User: The target is a DUF3081 domain-containing protein from Gammaproteobacteria: MEHKVDIQMVLSAFQKIRDNGQQTEEGFELQGVEAISSMDGYSIVMKDGHATLYLNFHNTFQFDSDTQDHAEALLHQIEEIDRNF

The starting nanobody, numbered sequentially, is: QVQLVESGGGSVQAGGSLRLSCAASGSTSNIYAMGWYRQAPGKQRELVAAIFSIGVPHYADFVKGRFTISRDNAKNTVYLQMNSLKPEDTAVYYCKALATSGSSGTETIPYWGQGTQVTVSS

Advisor: All structures and binding effects here are model predictions, so experiments might show otherwise.

User: In the binder, Phe52 in CDR2 rests on target Ile44, Leu55 and Asn56, while Gly105 in CDR3 grazes target Asp6 and Ile7. Does Phe52→Leu + Gly105→Arg compromise recognition?

Advisor: No, predicted recognition improves, making this variant the incumbent. Leu52 lies against target Ser43 and Leu55. Arg105 meets target Asp6 and Gln8, forming a salt bridge to Asp6 and a backbone hydrogen bond with Ile7. That charge pairing may help, though neither replacement is isolated.

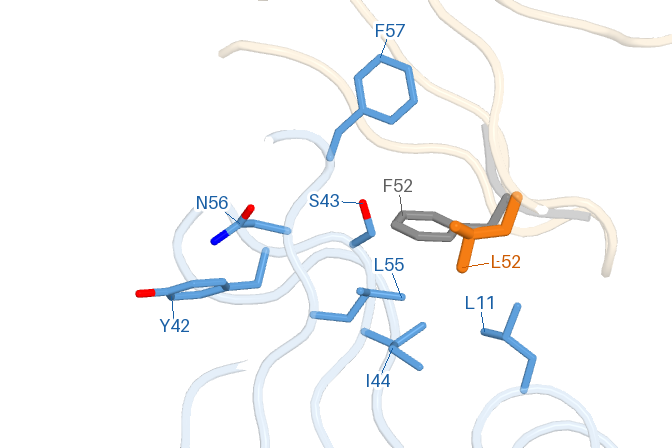
Phe52→Leu near target Ser43, Ile44 and Leu55, with old side chain gray, new orange and target residues blue. In every panel, a dashed line is a polar contact in that particular model; a bond that most other predictions lack is treated as absent in the text.

User: In CDR1, Tyr32 contacts target Ile7 and Leu11, and Ala33 contacts target Phe57. Could Tyr32→Phe + Ala33→Asn weaken the interaction?

Advisor: Unlikely; it should strengthen it, and this becomes the incumbent. Phe32 keeps those contacts and adds target Asn59, to which Asn33 hydrogen-bonds. Binder Glu107 gains a salt bridge to target Lys4, although the binder's framework loses contact with target Phe57. Plausibly, a ring without the hydroxyl suits the hydrophobic helix face, while an amide suits the asparagine.

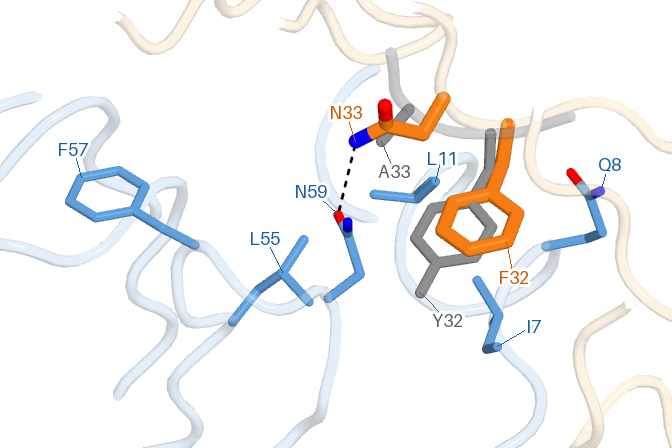
Tyr32→Phe + Ala33→Asn with target Ile7, Leu11, Phe57 and Asn59.

User: Asn33 hydrogen-bonds to target Asn59, which Leu98 in CDR3 also touches. Does Asn33→Gln + Leu98→Gln leave binding intact?

Advisor: Yes, predicted binding is essentially untouched, and the incumbent stays. Gln33 retains the hydrogen bond, while Gln98 only skims target Asn59. Either amide seems workable at 33.

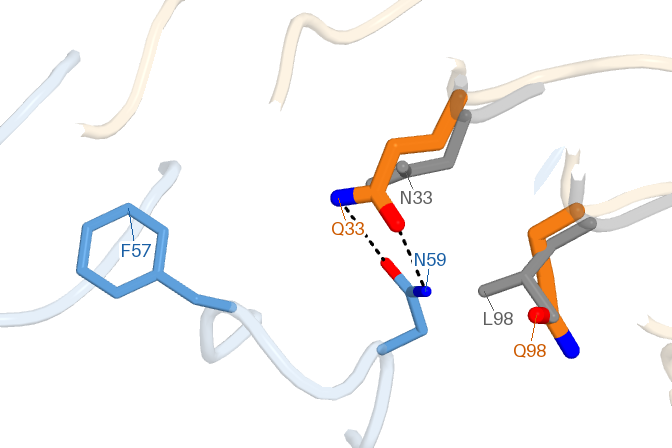
Asn33→Gln + Leu98→Gln beside target Phe57 and Asn59.

User: In CDR3, Ser104 brushes target Asp6 and Glu107 pairs with target Lys4. Does Ser104→Tyr + Glu107→Tyr favour binding or disfavour it?

Advisor: The prediction strongly disfavours it. Tyr104 still only brushes target Asp6, and Tyr107 finds no lasting partner. The rings apparently offer nothing to offset the lost salt bridge.

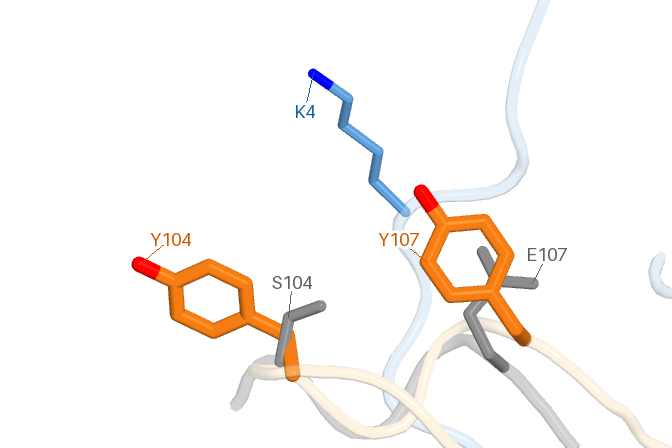
Ser104→Tyr + Glu107→Tyr with target Lys4.

User: Arg105 and Glu107 form salt bridges to target Asp6 and Lys4. Could Arg105→Met + Glu107→Asp give a tighter hold?

Advisor: No, a far looser hold is predicted. Neither new residue keeps a stable target contact. Methionine lacks the charge, and aspartate may be too short to reach the lysine.

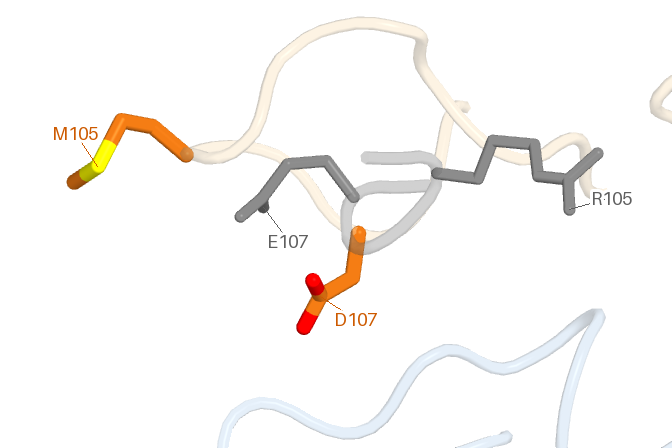
Arg105→Met + Glu107→Asp, with the old binder laid onto the new pose and no target residue close enough to draw.

User: Phe32 sits against target Ile7, Leu11 and Asn59; Ser53 in CDR2 grazes target Leu11. How does Phe32→Leu + Ser53→Asn compare with the incumbent?

Advisor: It is predicted to bind much more weakly. Leu32 touches target Ile7 and Gln8 instead. Asn53 hydrogen-bonds to that glutamine, while binder Thr100 loses its contacts with both. Leucine may be too small to span the ring's site.

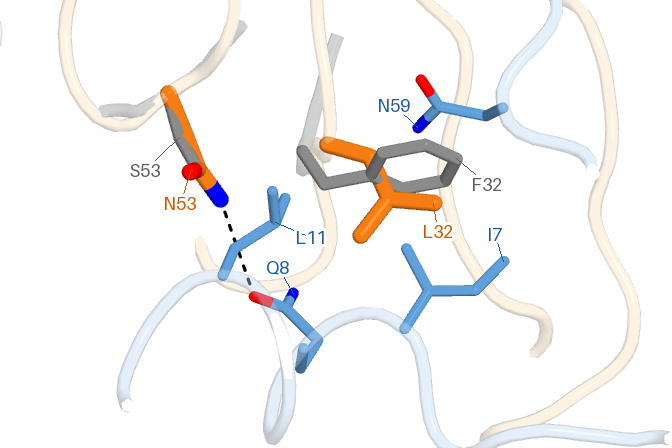
Phe32→Leu + Ser53→Asn with target Ile7, Gln8, Leu11 and Asn59.

User: Thr100 in CDR3 contacts target Ile7 and hydrogen-bonds to target Gln8; Arg105 engages target Asp6 through Gln8. Does Thr100→Pro + Arg105→Tyr compromise recognition?

Advisor: Yes, severely in the prediction. No reliable binding arrangement emerges, so new contacts cannot be read. Losing threonine's hydroxyl and arginine's charge together could be responsible.

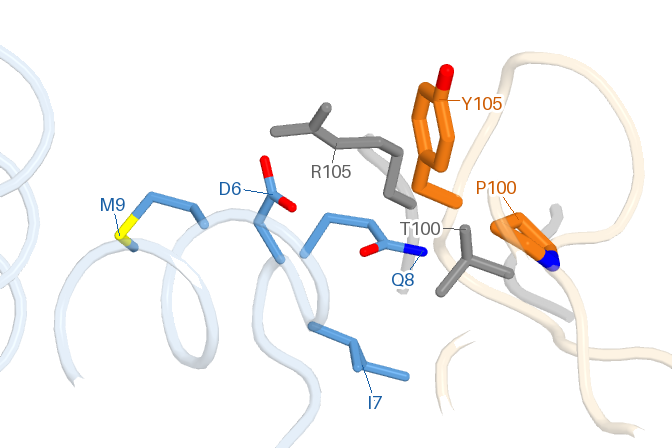
Thr100→Pro + Arg105→Tyr laid onto the incumbent's pose, near target Asp6, Ile7 and Gln8.

User: Asn33 and Leu98 both meet target Asn59. Could Asn33→Gly + Leu98→Pro weaken the interaction?

Advisor: Yes, it likely weakens it greatly, and the binder's placement becomes uncertain. Glycine removes the hydrogen-bonding amide, and proline may distort the base of CDR3.

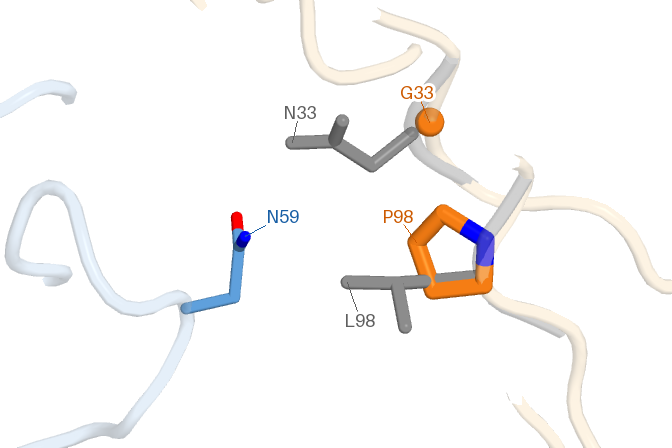
Asn33→Gly + Leu98→Pro laid onto the incumbent's pose, beside target Asn59.

User: Ile31 in CDR1 skims target Gln8, and Thr100 engages target Ile7 and Gln8. Does Ile31→Leu + Thr100→Asp leave binding intact?

Advisor: No, it badly impairs predicted binding. Leu31 has no persistent contact, and binder Asn30 loses its backbone hydrogen bond to target Gln8. Asp100 bonds to that glutamine but no longer nestles against the helix, perhaps because a carboxylate is a poor neighbour for target Ile7.

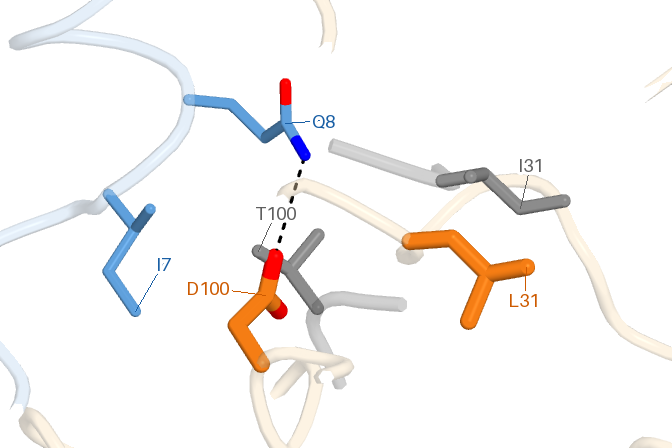
Ile31→Leu + Thr100→Asp with target Ile7 and Gln8.

User: In CDR2, Ser53 lightly touches target Leu11 and Val56 rests on target Ser37. Does Ser53→Gly + Val56→Leu favour binding or disfavour it?

Advisor: It is heavily disfavoured, with no dependable complex predicted. Glycine might loosen the loop or leucine crowd the target strand, but contacts cannot settle this.

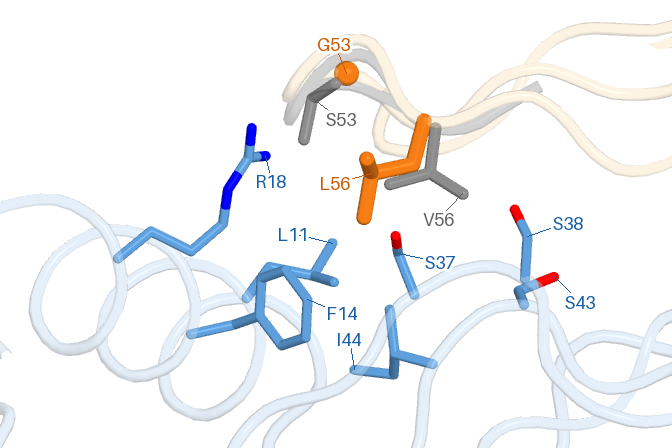
Ser53→Gly + Val56→Leu with target Leu11, Ser37 and Ile44.

User: Arg105 engages target Asp6, Ile7 and Gln8, while Thr108 in CDR3 grazes target Ile7. Could Arg105→Lys + Thr108→Ala tighten the hold?

Advisor: No, the modelled hold is looser. Ala108 grazes target Ile7 as before. Lys105 keeps the backbone bond to Ile7 and touches target Asp6, but loses the salt bridge and the Gln8 contact. Arginine's reach and broad guanidinium group may matter beyond charge alone.

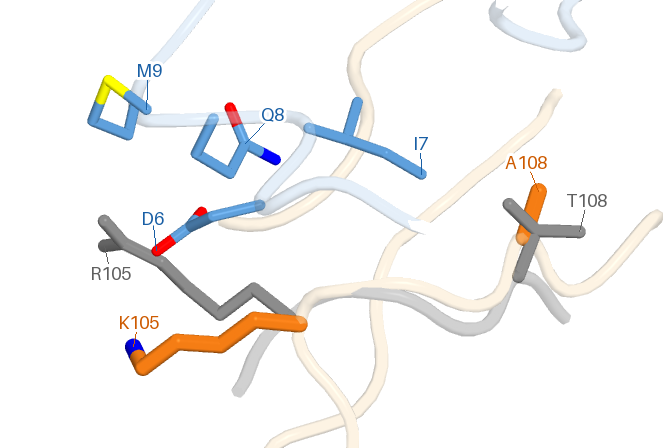
Arg105→Lys + Thr108→Ala with target Asp6, Ile7 and Gln8.

User: Phe32 contacts target Ile7, Leu11 and Asn59; Thr106 in CDR3 contacts target Lys4 and Val5. Describe how Phe32→Leu + Thr106→Ser binds compared with the incumbent.

Advisor: Far more weakly, by prediction. Leu32 again trades target Leu11 and Asn59 for Gln8. Ser106 retains only target Lys4, perhaps for want of threonine's methyl group.

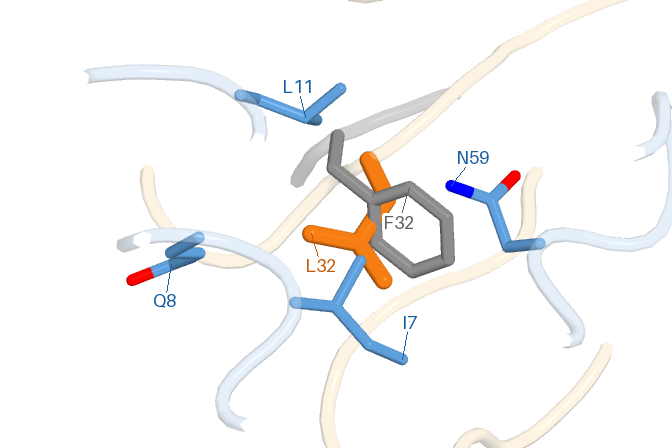
Phe32→Leu with target Ile7, Gln8, Leu11 and Asn59.

User: From those same contacts, does Phe32→Leu + Thr106→Leu compromise recognition?

Advisor: Yes, predicted recognition falls sharply. Leu106 touches target Lys4 and Asp6 but misses Val5, and Leu32 shifts as before. In every Leu32 variant, binder Thr100 also leaves target Ile7. This suggests the ring supports neighbouring contacts, although its replacement never appears alone.

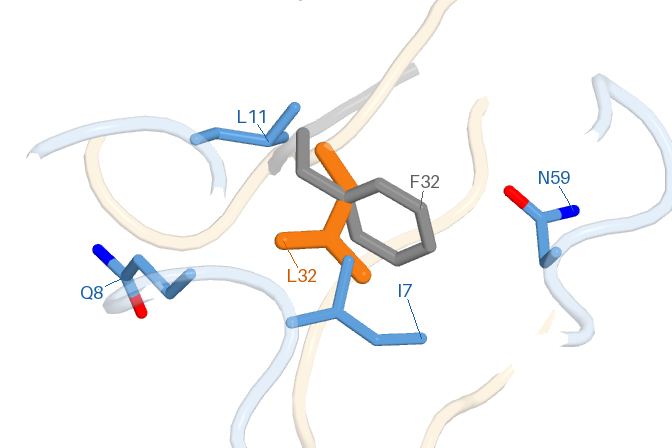
Phe32→Leu near target Ile7, Leu11 and Asn59.

User: Leu52 lies against target Leu55, and Thr106 against target Lys4 and Val5. Could Leu52→Phe + Thr106→Lys weaken the interaction?

Advisor: Yes, it likely weakens it greatly. Phe52 spreads across target Leu11, Ser43, Ile44 and Leu55 through Phe57, while Lys106 touches only the like-charged target Lys4. Binder Asn33 and Leu98 lose target Asn59. The ring may displace its neighbours, or the lysines may repel.

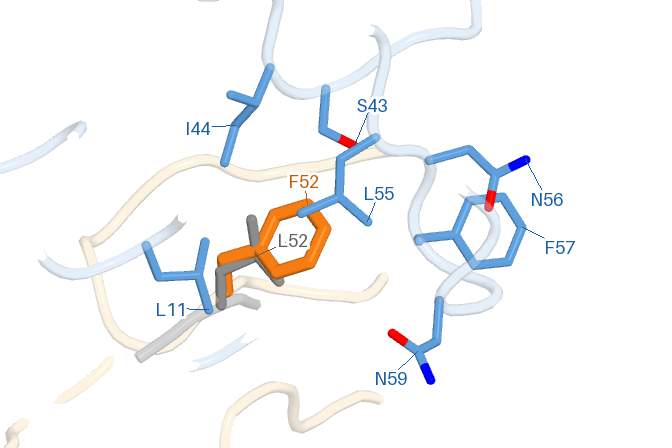
Leu52→Phe with target Leu11, Ile44, Leu55 and Asn59.

User: Leu52 contacts target Leu55, and Glu107 pairs with target Lys4. Does Leu52→Glu + Glu107→Arg leave binding intact?

Advisor: No, predicted binding is severely impaired, with no trustworthy docking. Glutamate would bring charge to a hydrophobic patch, and arginine would face a positive lysine; either could be costly.

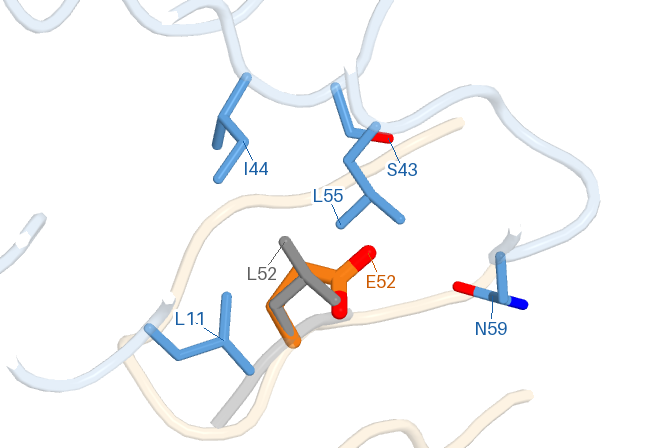
Leu52→Glu laid onto the incumbent's pose, near target Leu11, Ile44 and Leu55.

User: Thr100 and Arg105 together cover target Asp6, Ile7 and Gln8. Does Thr100→Pro + Arg105→Ser favour binding or disfavour it?

Advisor: The prediction disfavours it by a wide margin. Pro100 merely skims target Gln8, and Ser105 target Val5 and Ile7. Binder Thr106 and Glu107 also release target Lys4, suggesting that these CDR3 contacts depend on one another.

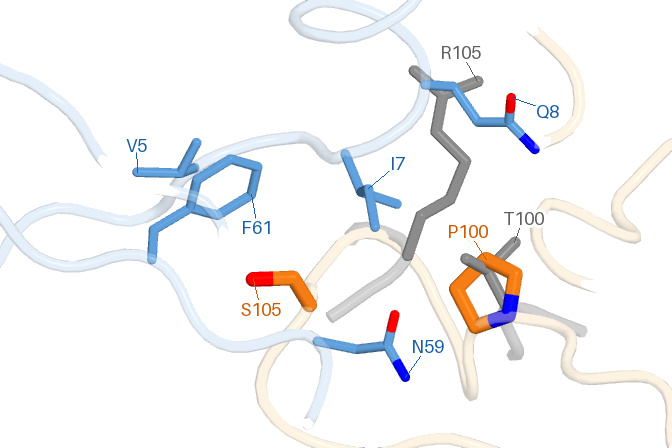
Thr100→Pro + Arg105→Ser near target Val5, Ile7 and Gln8, with the old binder laid onto the new pose.

User: Pro57 in CDR2 brushes target Ser38, and Thr108 brushes target Ile7. Could Pro57→Lys + Thr108→Tyr give a tighter hold?

Advisor: No, a much looser one is expected. Lys57 makes a backbone hydrogen bond to target Ser38, and Tyr108 settles against target Ile7 and Asn59. However, binder Thr100 loses Ile7, Arg105 its backbone bond and Glu107 its salt bridge. The bulky ring may push CDR3 aside.

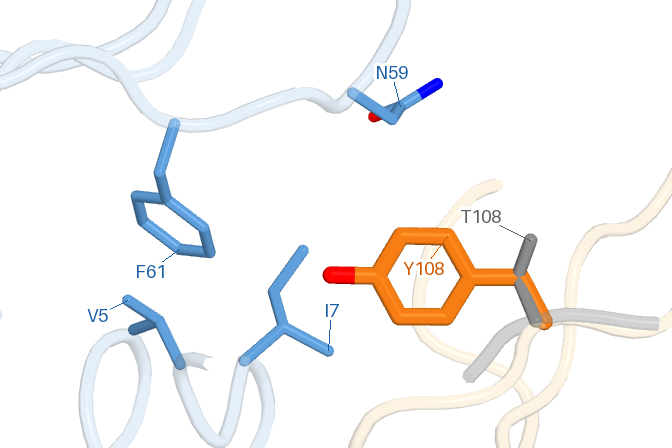
Thr108→Tyr with target Val5, Ile7, Asn59 and Phe61.

User: Asn30 in CDR1 has a backbone hydrogen bond to target Gln8, and Pro57 grazes target Ser38. How does Asn30→Ser + Pro57→Leu compare with the incumbent?

Advisor: Its predicted binding is much weaker. Ser30 keeps the bond and Leu57 adds a backbone bond to target Ser38, while the distant salt bridge from binder Glu107 to target Lys4 disappears. Local contacts do not explain the drop; proline's rigidity may matter.

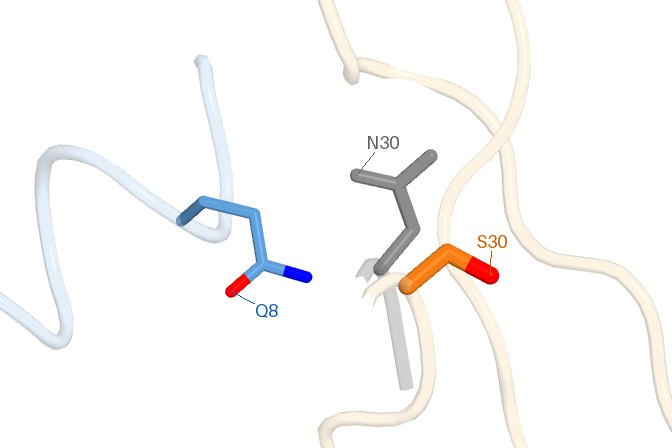
Asn30→Ser beside target Gln8.

User: Ile54 in CDR2 contacts target Leu11 and Phe14, with a backbone hydrogen bond to target Arg18; Ser104 skims target Asp6. Does Ile54→Leu + Ser104→Tyr compromise recognition?

Advisor: Yes, predicted recognition suffers greatly, and no credible complex forms. Leucine's different branching may fit the helix poorly, but Tyr104 appeared in another much weaker variant, so the cause is unresolved.

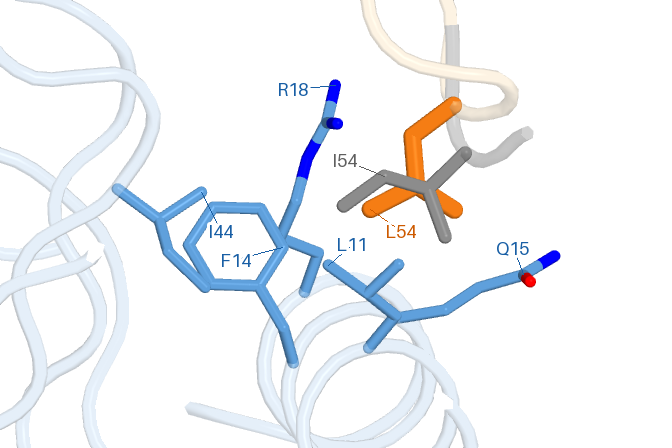
Ile54→Leu with target Leu11, Phe14 and Arg18.

User: Which design is best overall, and what does this target want?

Advisor: The incumbent, carrying Tyr32→Phe + Ala33→Asn + Phe52→Leu + Gly105→Arg, is predicted to bind far better than the start, with a confidently modelled interface: QVQLVESGGGSVQAGGSLRLSCAASGSTSNIFNMGWYRQAPGKQRELVAAILSIGVPHYADFVKGRFTISRDNAKNTVYLQMNSLKPEDTAVYYCKALATSGSSRTETIPYWGQGTQVTVSS

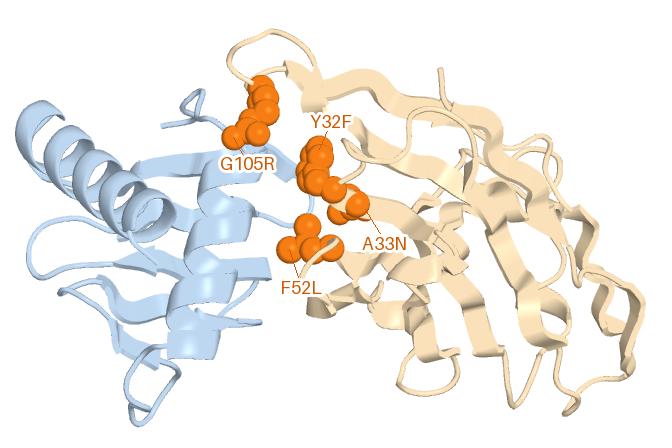
The final complex, target pale blue and binder pale orange, with side chains changed from the start as orange spheres.

Because replacements came in pairs, individual preferences remain inferences. The predictions favour hydrophobic cover for target Ile7, Leu11 and Phe14 from binder Phe32 and Ile54, with Leu52 against target Leu55 and Val56 against target Ser37. They favour an amide at binder position 33 for target Asn59, and threonines at 100 and 106 for target Ile7, Gln8, Lys4 and Val5. Binder Arg105 and Glu107 supply long, complementary charged side chains for target Asp6 and Lys4.

They argue against removing or shortening those charged side chains, shrinking the binder's ring at 32, placing acids at 52 or 100, adding proline at 98 or 100, replacing Pro57, and putting tyrosine at 104 or 108. New contacts appear to be worth little when they cost the modelled CDR3 grip on target Lys4 through Gln8.